The target is a type II toxin-antitoxin system YafQ family toxin from Enterococcus.

Target sequence: MGKMVQVPTTQFKKDIKRLNKSGRYQLGKLKIAMDLIAANEPLPAKYVNHKLVGYENRWDCHIEGDWLLLYELDPTNDRVYWIRSGTHSDIFR

Starting nanobody, numbered sequentially along its chain: EVQLQASGGGLVQAGGSLRLSCAASGSDFVTFAMAWYRQSPGKERELVAKSMKGGTSYADSVKGRFTISNDAAKNTVDLQMNSLKPEDTAVYYCNAVVMDFSGTTNLWQDVWGQGTQVTVSS

This is the structural model for those sequences.
């Protein structure tokens, strides 16, 4: 199966710009997780990847510490939507 | 699509200085890292200097003589090369790792500029 089309949301773009400006996040670690997800490859256990309750196909991946990646899969159209990235309080406040 | 434009190469006598400049352009992107590499004839391309979150790094052969600086607001990276030696003669390439939000290509891009020749005469 080929790689999924990666579709960032407007808020994900804002999150990335915030994370990049802060200087505390090695965005290369985020890229590793995003590449695995888009290639439809299993995530290593350290990412604690899990499906969110109340959503059809939305997932929470722990990049490291309190740094999360929130995404939604649409396998029918071979797409992944990048929803949010940041701390739990950034995403769920 | 994000593109890199490099400038500032040329011919200089040993002991002299040059400043290379590289600018990333595109419609909507974030630059994660920018770097300078060089390649001499018959040798593999080598990292010269890299600027990213967490700081800068330099090849041992240029440490103390070269300074990389970036302007994140302008998406530019410069390489100030002082005390140049004939051994620094090479084609210099800038490189950037970016996230491109334009939606026209892959979200992540590893982008390379055109090489610029630096020649240091003895």
């Amino acid at each position: 199966m080929g790689k999924m089309v990666q579709v960032p949301t407007t808020q994900f773009k804002k999150d990335i710009k915030r994370l990049n400006k802060s200087g505390r996040y090695q965005l290369g670690k985020l890229k590793i997780a995003m590449d695995l997800i888009a290639a439809n490859e299993p995530l290593p256990a350290k990412y604690v990847n899990h499906k969110l309750v109340g959503y059809e196909n939305r997932w929470d991946c722990h990049i490291e510490g309190d740094w999360l990646l929130l995404y939604e899969l649409d396998p029918t159209n071979d797409r992944v939507y990048w929803i949010r990235s940041g701390t739990h309080s950034d995403i769920f406040r | 699509e994000v593109q890199l434009q490099a400038s500032g190469g040329g011919l200089v006598q040993a002991g002299g200085s040059l400043r290379l400049s590289c600018a990333a352009s595109g419609s909507d992107f974030v630059t994660f890292a920018m770097a300078w590499y060089r390649q001499s004839p018959g040798k593999e391309r080598e990292l010269v200097a890299k600027s990213m979150k967490g700081g800068t790094s330099y090849a041992d052969s240029v440490k103390g003589r070269f300074t990389i600086s970036n302007d994140a607001a302008k998406n530019t990276v410069d390489l100030q090369m002082n005390s140049l030696k004939p051994e620094d003669t090479a084609v210099y390439y800038c490189n950037a790792v970016v996230m491109d939000f334009s939606g026209t290509t892959n979200l992540w891009q590893d982008v390379w500029g055109q090489g610029t020749q630096v020649t240091v005469s003895s």

Every structure and every change in binding described here is computed rather than measured.

The first trial puts valine in place of the binder's Thr31 in CDR1 and proline in place of Lys53 in CDR2, and the variant shows essentially unchanged predicted binding. Both original residues hydrogen-bond to the target's Asn20, whereas their replacements only graze it. Those bonds seem dispensable here, and the starting design remains the incumbent.

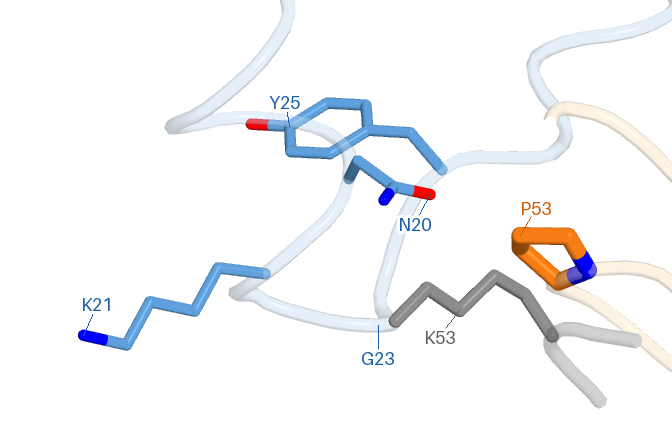
Proline in place of Lys53 near target Asn20 and Gly23, with the old side chain gray, the new one orange and target residues blue. These views use one predicted model apiece and draw its polar contacts as dashes; a bond that most other predictions lack is treated as absent in the text.

With glycine in place of Phe32 and aspartate in place of Phe101 in CDR3, the interface is plausibly far less stable. The phenylalanines cover the target's Pro8, Lys13, Ile16 and Leu27, and the variant cannot be placed with confidence. Removing so much hydrophobic surface is a likely cause.

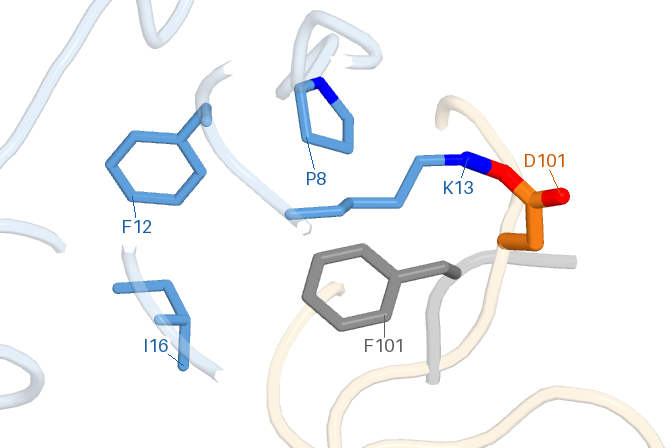
Aspartate in place of Phe101, with target Pro8, Lys13 and Ile16.

The predicted effect of tyrosine in place of Phe101 and phenylalanine in place of Leu107 is much weaker binding. Leu107 normally rests on the target's strand at Gln6 and Pro8, and again no reliable complex emerges. The added hydroxyl or the bulkier ring may fit poorly, but we cannot tell which.

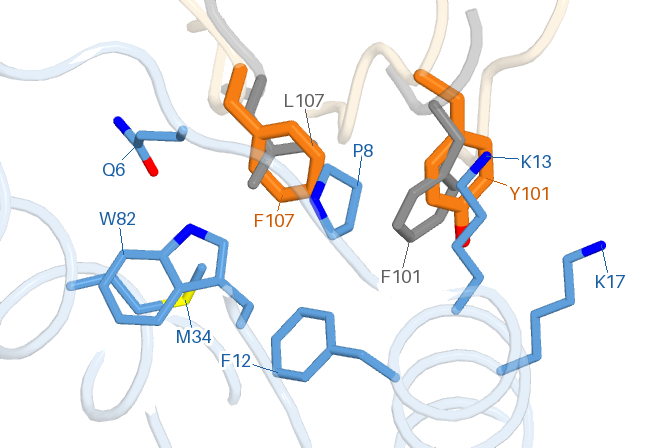
Tyrosine in place of Phe101 and phenylalanine in place of Leu107, with target Gln6, Pro8 and Lys13.

Carrying isoleucine in place of Leu107 and phenylalanine in place of Trp108, the modelled complex appears less stable than the incumbent. Phe108 keeps tryptophan's contacts with the target's helical Lys31 and Met34, but Ile107 trades Gln6 and Pro8 for Met34. Branching close to the backbone may make that strand harder to reach.

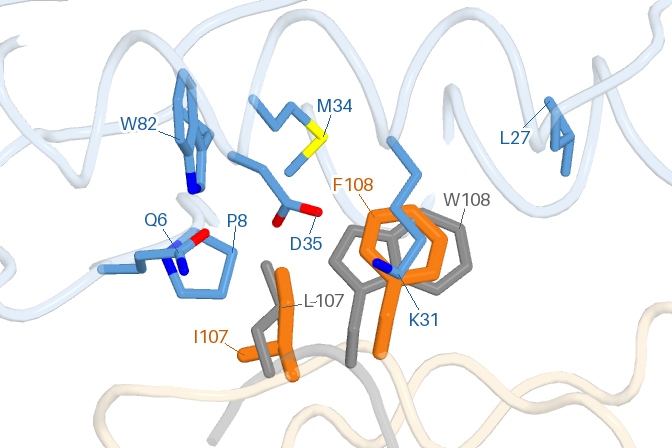
Isoleucine in place of Leu107 and phenylalanine in place of Trp108, with target Gln6, Lys31 and Met34.

Valine in place of Leu107, with histidine in place of Trp108, is predicted to weaken binding greatly. The shorter valine makes no lasting contact, while histidine offers the target's Lys31 and Met34 a more polar ring. The binder's Asp28 also loses its salt bridge to target Lys13, suggesting a wider disturbance.

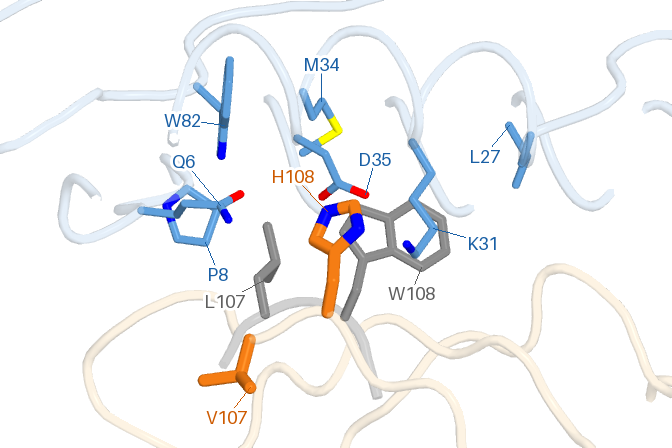
Valine in place of Leu107 and histidine in place of Trp108, with target Pro8, Lys31 and Met34.

The variant with leucine in place of Phe32 and serine in place of Gly54 shows better predicted binding. Leu32 leaves the target's Ile16, keeps Leu27 and picks up Gly28 and Lys31, while Ser54 reaches Gln26, which glycine did not. Either the flexible aliphatic chain or the new CDR2 contact could be responsible, and both mutations enter the incumbent.

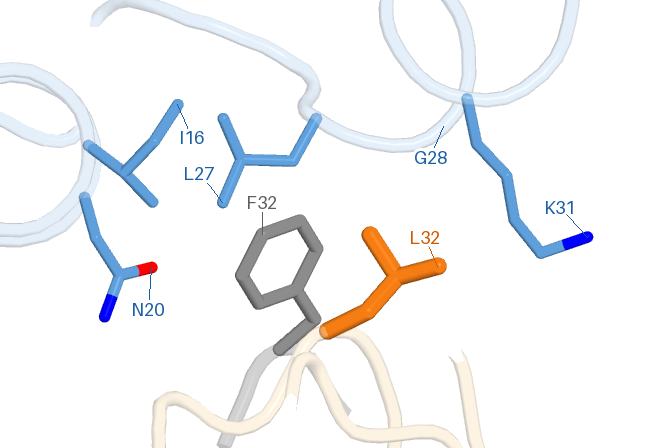
Leucine in place of Phe32, with target Ile16, Leu27, Gly28 and Lys31.

After isoleucine in place of Val30 and tyrosine in place of Leu107, the interface is plausibly much less stable. Tyr107 keeps the target's Gln6 and Pro8, adds Met34 and hydrogen-bonds to Trp82. However, the binder's Phe101 loses target Pro8, and residue 30 shifts from Ile16 to Asn20. The larger ring may gain its contacts at a neighbor's expense.

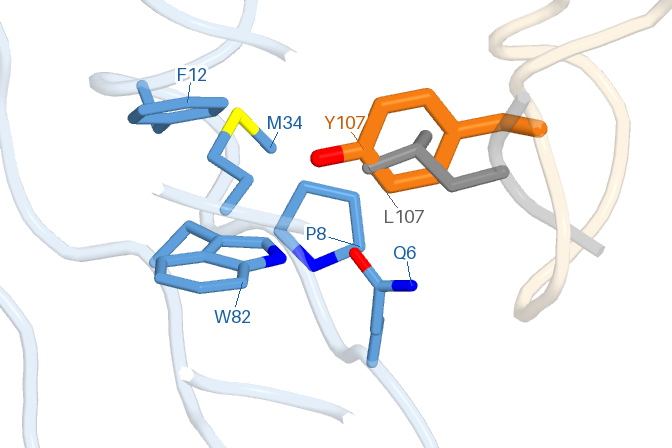
Tyrosine in place of Leu107, with target Gln6, Pro8, Met34 and Trp82.

The expected effect of isoleucine in place of Met99 and phenylalanine in place of Trp108 is weaker binding. Phe108 again holds the target's Lys31 and Met34, but Ile99 only brushes Ile16, where methionine was packed. A long, unbranched chain may reach this helix more easily.

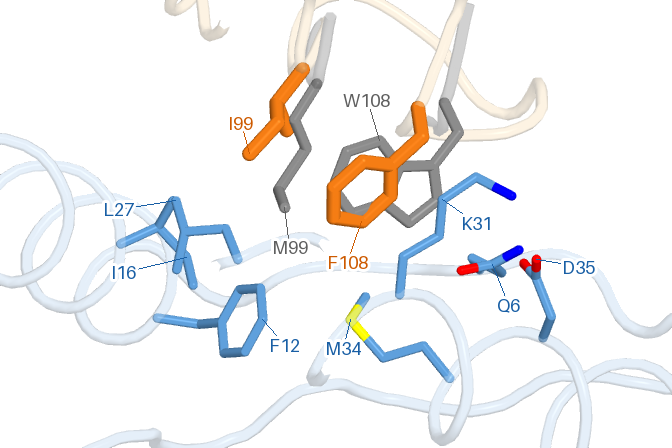
Isoleucine in place of Met99 and phenylalanine in place of Trp108, with target Ile16, Lys31 and Met34.

Carrying tryptophan in place of Val97 and phenylalanine in place of Trp108, the modelled complex appears more stable than the incumbent. Valine had no consistent partner, whereas the indole lies against the target's Leu27 and Gly28, where the absence of a side chain probably leaves room. The binder's Met99 also gains target Phe12. Phe108 keeps the same partners, so Trp97 is the likelier contributor, though it is never tested alone. Both are carried forward.

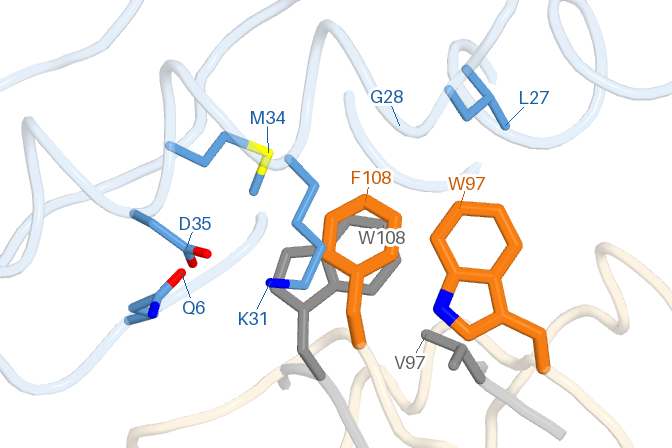
Tryptophan in place of Val97 and phenylalanine in place of Trp108, with target Leu27, Gly28, Lys31 and Met34.

Isoleucine in place of Val30, with histidine in place of Phe101, is predicted to weaken binding sharply. Residue 30 stays on the target's Lys17, but His101 retains only Lys13, giving up Pro8 and Ile16. A smaller, polar ring is probably a poor cover for these nonpolar side chains.

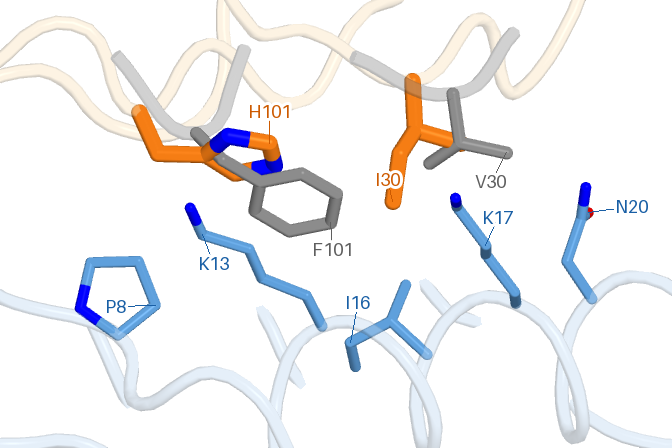
Isoleucine in place of Val30 and histidine in place of Phe101, with target Pro8, Lys13, Ile16 and Lys17.

The variant with valine in place of Thr31 and arginine in place of Gly103 shows better predicted binding. Val31 preserves the backbone hydrogen bond to the target's Asn20, and Arg103, like glycine, only skims Gln6. Nearby, the binder's Thr104 gains target Val5 while Thr105 loses a backbone bond to Gln6. These contacts do not clearly explain the improvement, but both mutations join the incumbent.

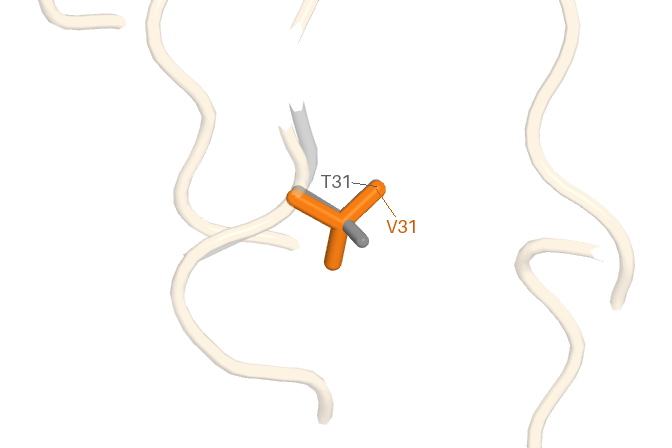
Valine in place of Thr31, with no target residue close enough to be drawn.

With proline in place of Thr105 and threonine in place of Phe108, the interface is plausibly far less stable. Residue 105 is peripheral before and after. Thr108 hydrogen-bonds to the target's Asp35 but abandons Met34, and CDR1 loses contacts with Asn20. The polar bond may be poor compensation for the ring, and proline could also constrain the loop.

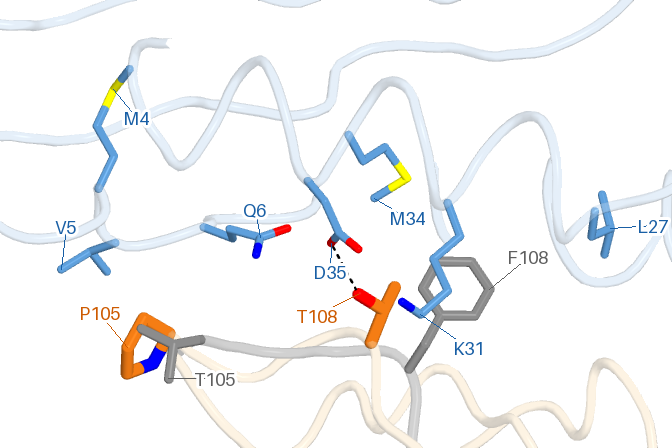
Proline in place of Thr105 and threonine in place of Phe108, with target Gln6, Met34 and Asp35.

The computed effect of histidine in place of Asp28 and proline in place of Thr104 is much weaker binding. Without the carboxylate, residue 28 loses its salt bridge to the target's Lys13 and disengages. Pro104 keeps the backbone pairing with target Gln6 but loses Val5, so either mutation could be costly.

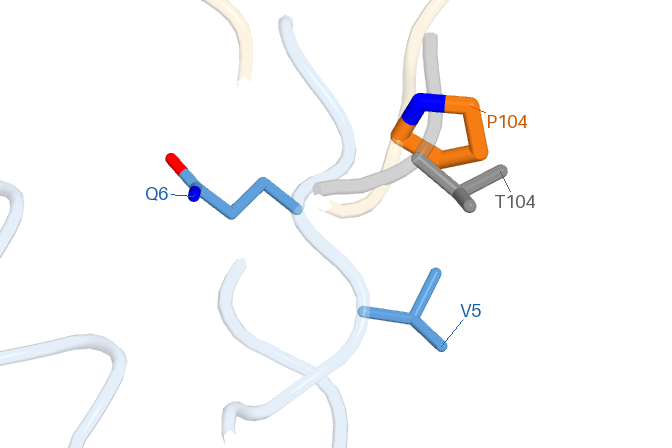
Proline in place of Thr104, with target Val5 and Gln6.

Carrying arginine in place of Lys53 and methionine in place of Leu107, the modelled complex appears about as stable as the incumbent, which is retained. Arginine lies on the target's Asn20 and Lys21 just as lysine does. Methionine keeps Gln6 and extends to Pro8 and Trp82, suggesting that a flexible chain fits here without offering much advantage.

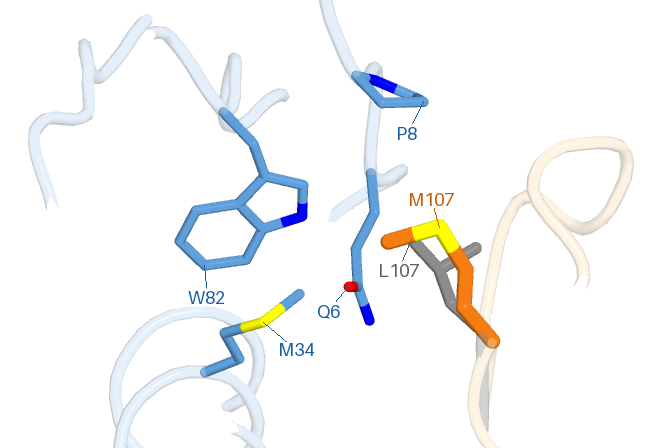
Methionine in place of Leu107, with target Gln6, Pro8 and Trp82.

Tyrosine in place of both Asp28 and Phe108 is predicted to weaken binding greatly. The mutations remove the charge paired with the target's Lys13 and add a hydroxyl to the ring that lay on Lys31 and Met34. No trustworthy arrangement is found, so the contacts cannot tell us which matters more.

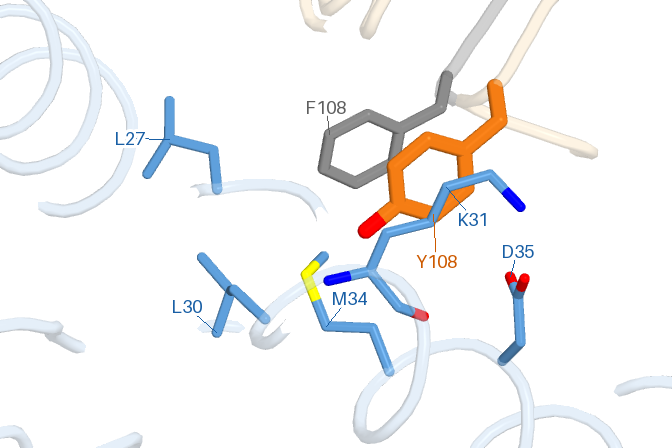
Tyrosine in place of Phe108, with target Lys31, Met34 and Asp35.

The variant with tyrosine in place of Leu32 and histidine in place of Phe108 shows far poorer predicted binding. Tyr32 leaves the target's Asn20 and takes up Gly28 and Lys31, while the binder's Trp97 loses Gly28, perhaps through crowding. His108 keeps target Lys31 and Met34, but its polarity may suit them less well.

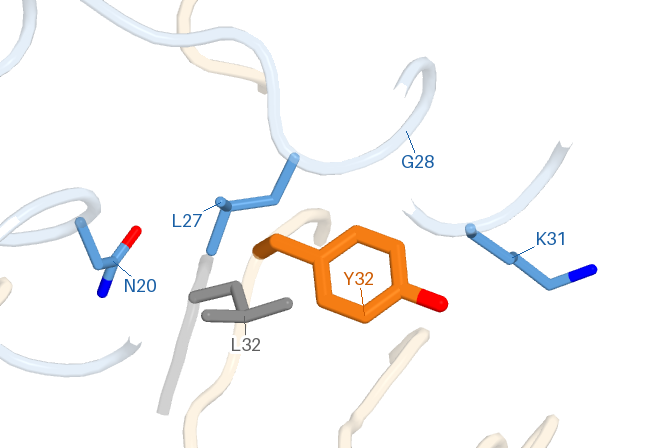
Tyrosine in place of Leu32, with target Asn20, Leu27, Gly28 and Lys31.

After threonine in place of Val31 and alanine in place of Phe108, the interface is plausibly much less stable. The restored threonine keeps the backbone bond to the target's Asn20. Alanine no longer reaches Met34, and the binder's Met99 loses target Phe12, so thinner hydrophobic packing is a reasonable explanation.

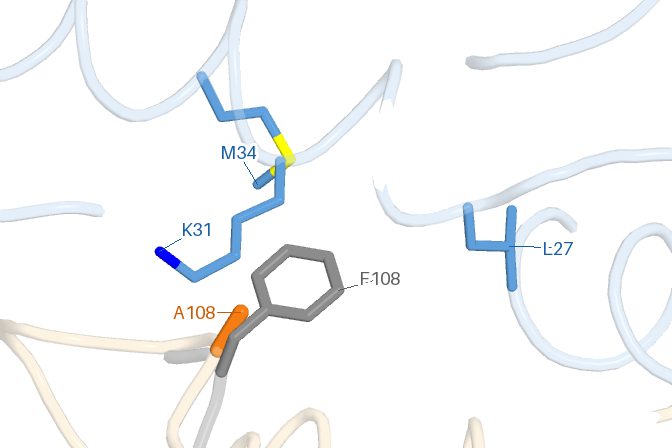
Alanine in place of Phe108, with target Leu27, Lys31 and Met34.

The predicted effect of phenylalanine in place of Leu107 and methionine in place of Phe108 is far weaker binding. Phe107 spreads onto the target's Met34 and Trp82, while Met108 keeps only Lys31 and the binder's Met99 loses target Phe12 and Met34. As with tyrosine, a ring at 107 may unsettle the surrounding packing.

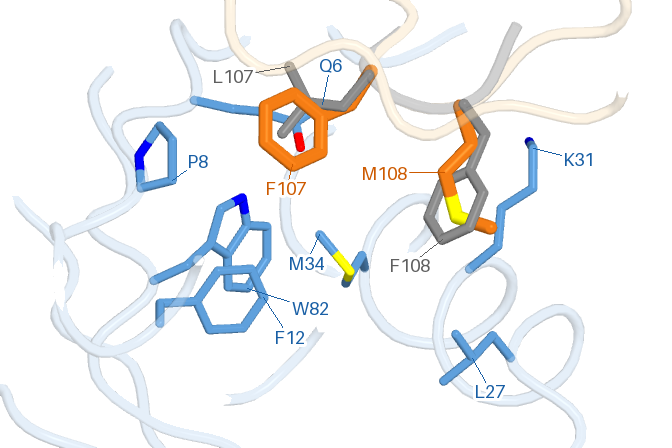
Phenylalanine in place of Leu107 and methionine in place of Phe108, with target Gln6, Lys31, Met34 and Trp82.

The best design overall is therefore the incumbent from the eleventh trial, carrying Val31, Leu32, Ser54, Trp97, Arg103 and Phe108. It is predicted to bind far better than the starting nanobody, with a confidently modelled interface.

Final sequence: EVQLQASGGGLVQAGGSLRLSCAASGSDFVVLAMAWYRQSPGKERELVAKSMKSGTSYADSVKGRFTISNDAAKNTVDLQMNSLKPEDTAVYYCNAWVMDFSRTTNLFQDVWGQGTQVTVSS

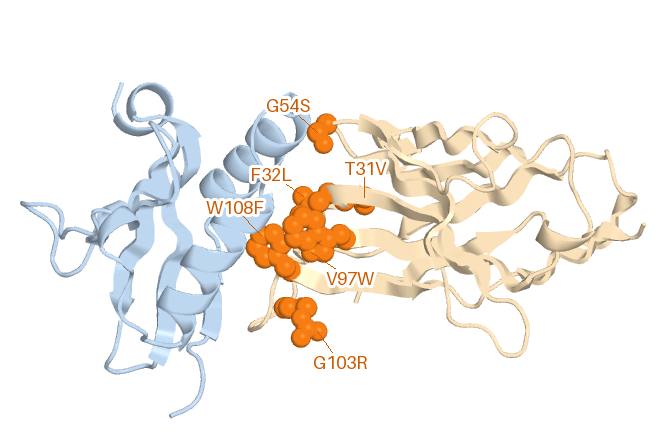
The final complex, with the target pale blue, the binder pale orange and side chains that differ from the start as orange spheres.

The predictions favor a binder that covers the target's helices with hydrophobic side chains, mostly from CDR3. That means phenylalanine at 101 over target Pro8, Lys13 and Ile16, methionine at 99 against Phe12, Ile16 and Met34, and tryptophan at 97 on Leu27 and Gly28, with leucine at 32 alongside. Position 108 appears to need a largely nonpolar aromatic, phenylalanine or tryptophan, against target Lys31 and Met34. Position 107 suits leucine or methionine along the strand at Gln6.

Around this core, the favored design keeps Asp28 paired with the target's Lys13, along with backbone hydrogen bonds from binder residue 31 to target Asn20 and from 104 to Gln6. Position 53 seems tolerant. Because mutations come in pairs, individual preferences remain inferences, but the predictions argue against removing the acid at 28, small or polar replacements at 101 and 108, beta-branching at 99 and 107, and rings at 107, even when they add contacts.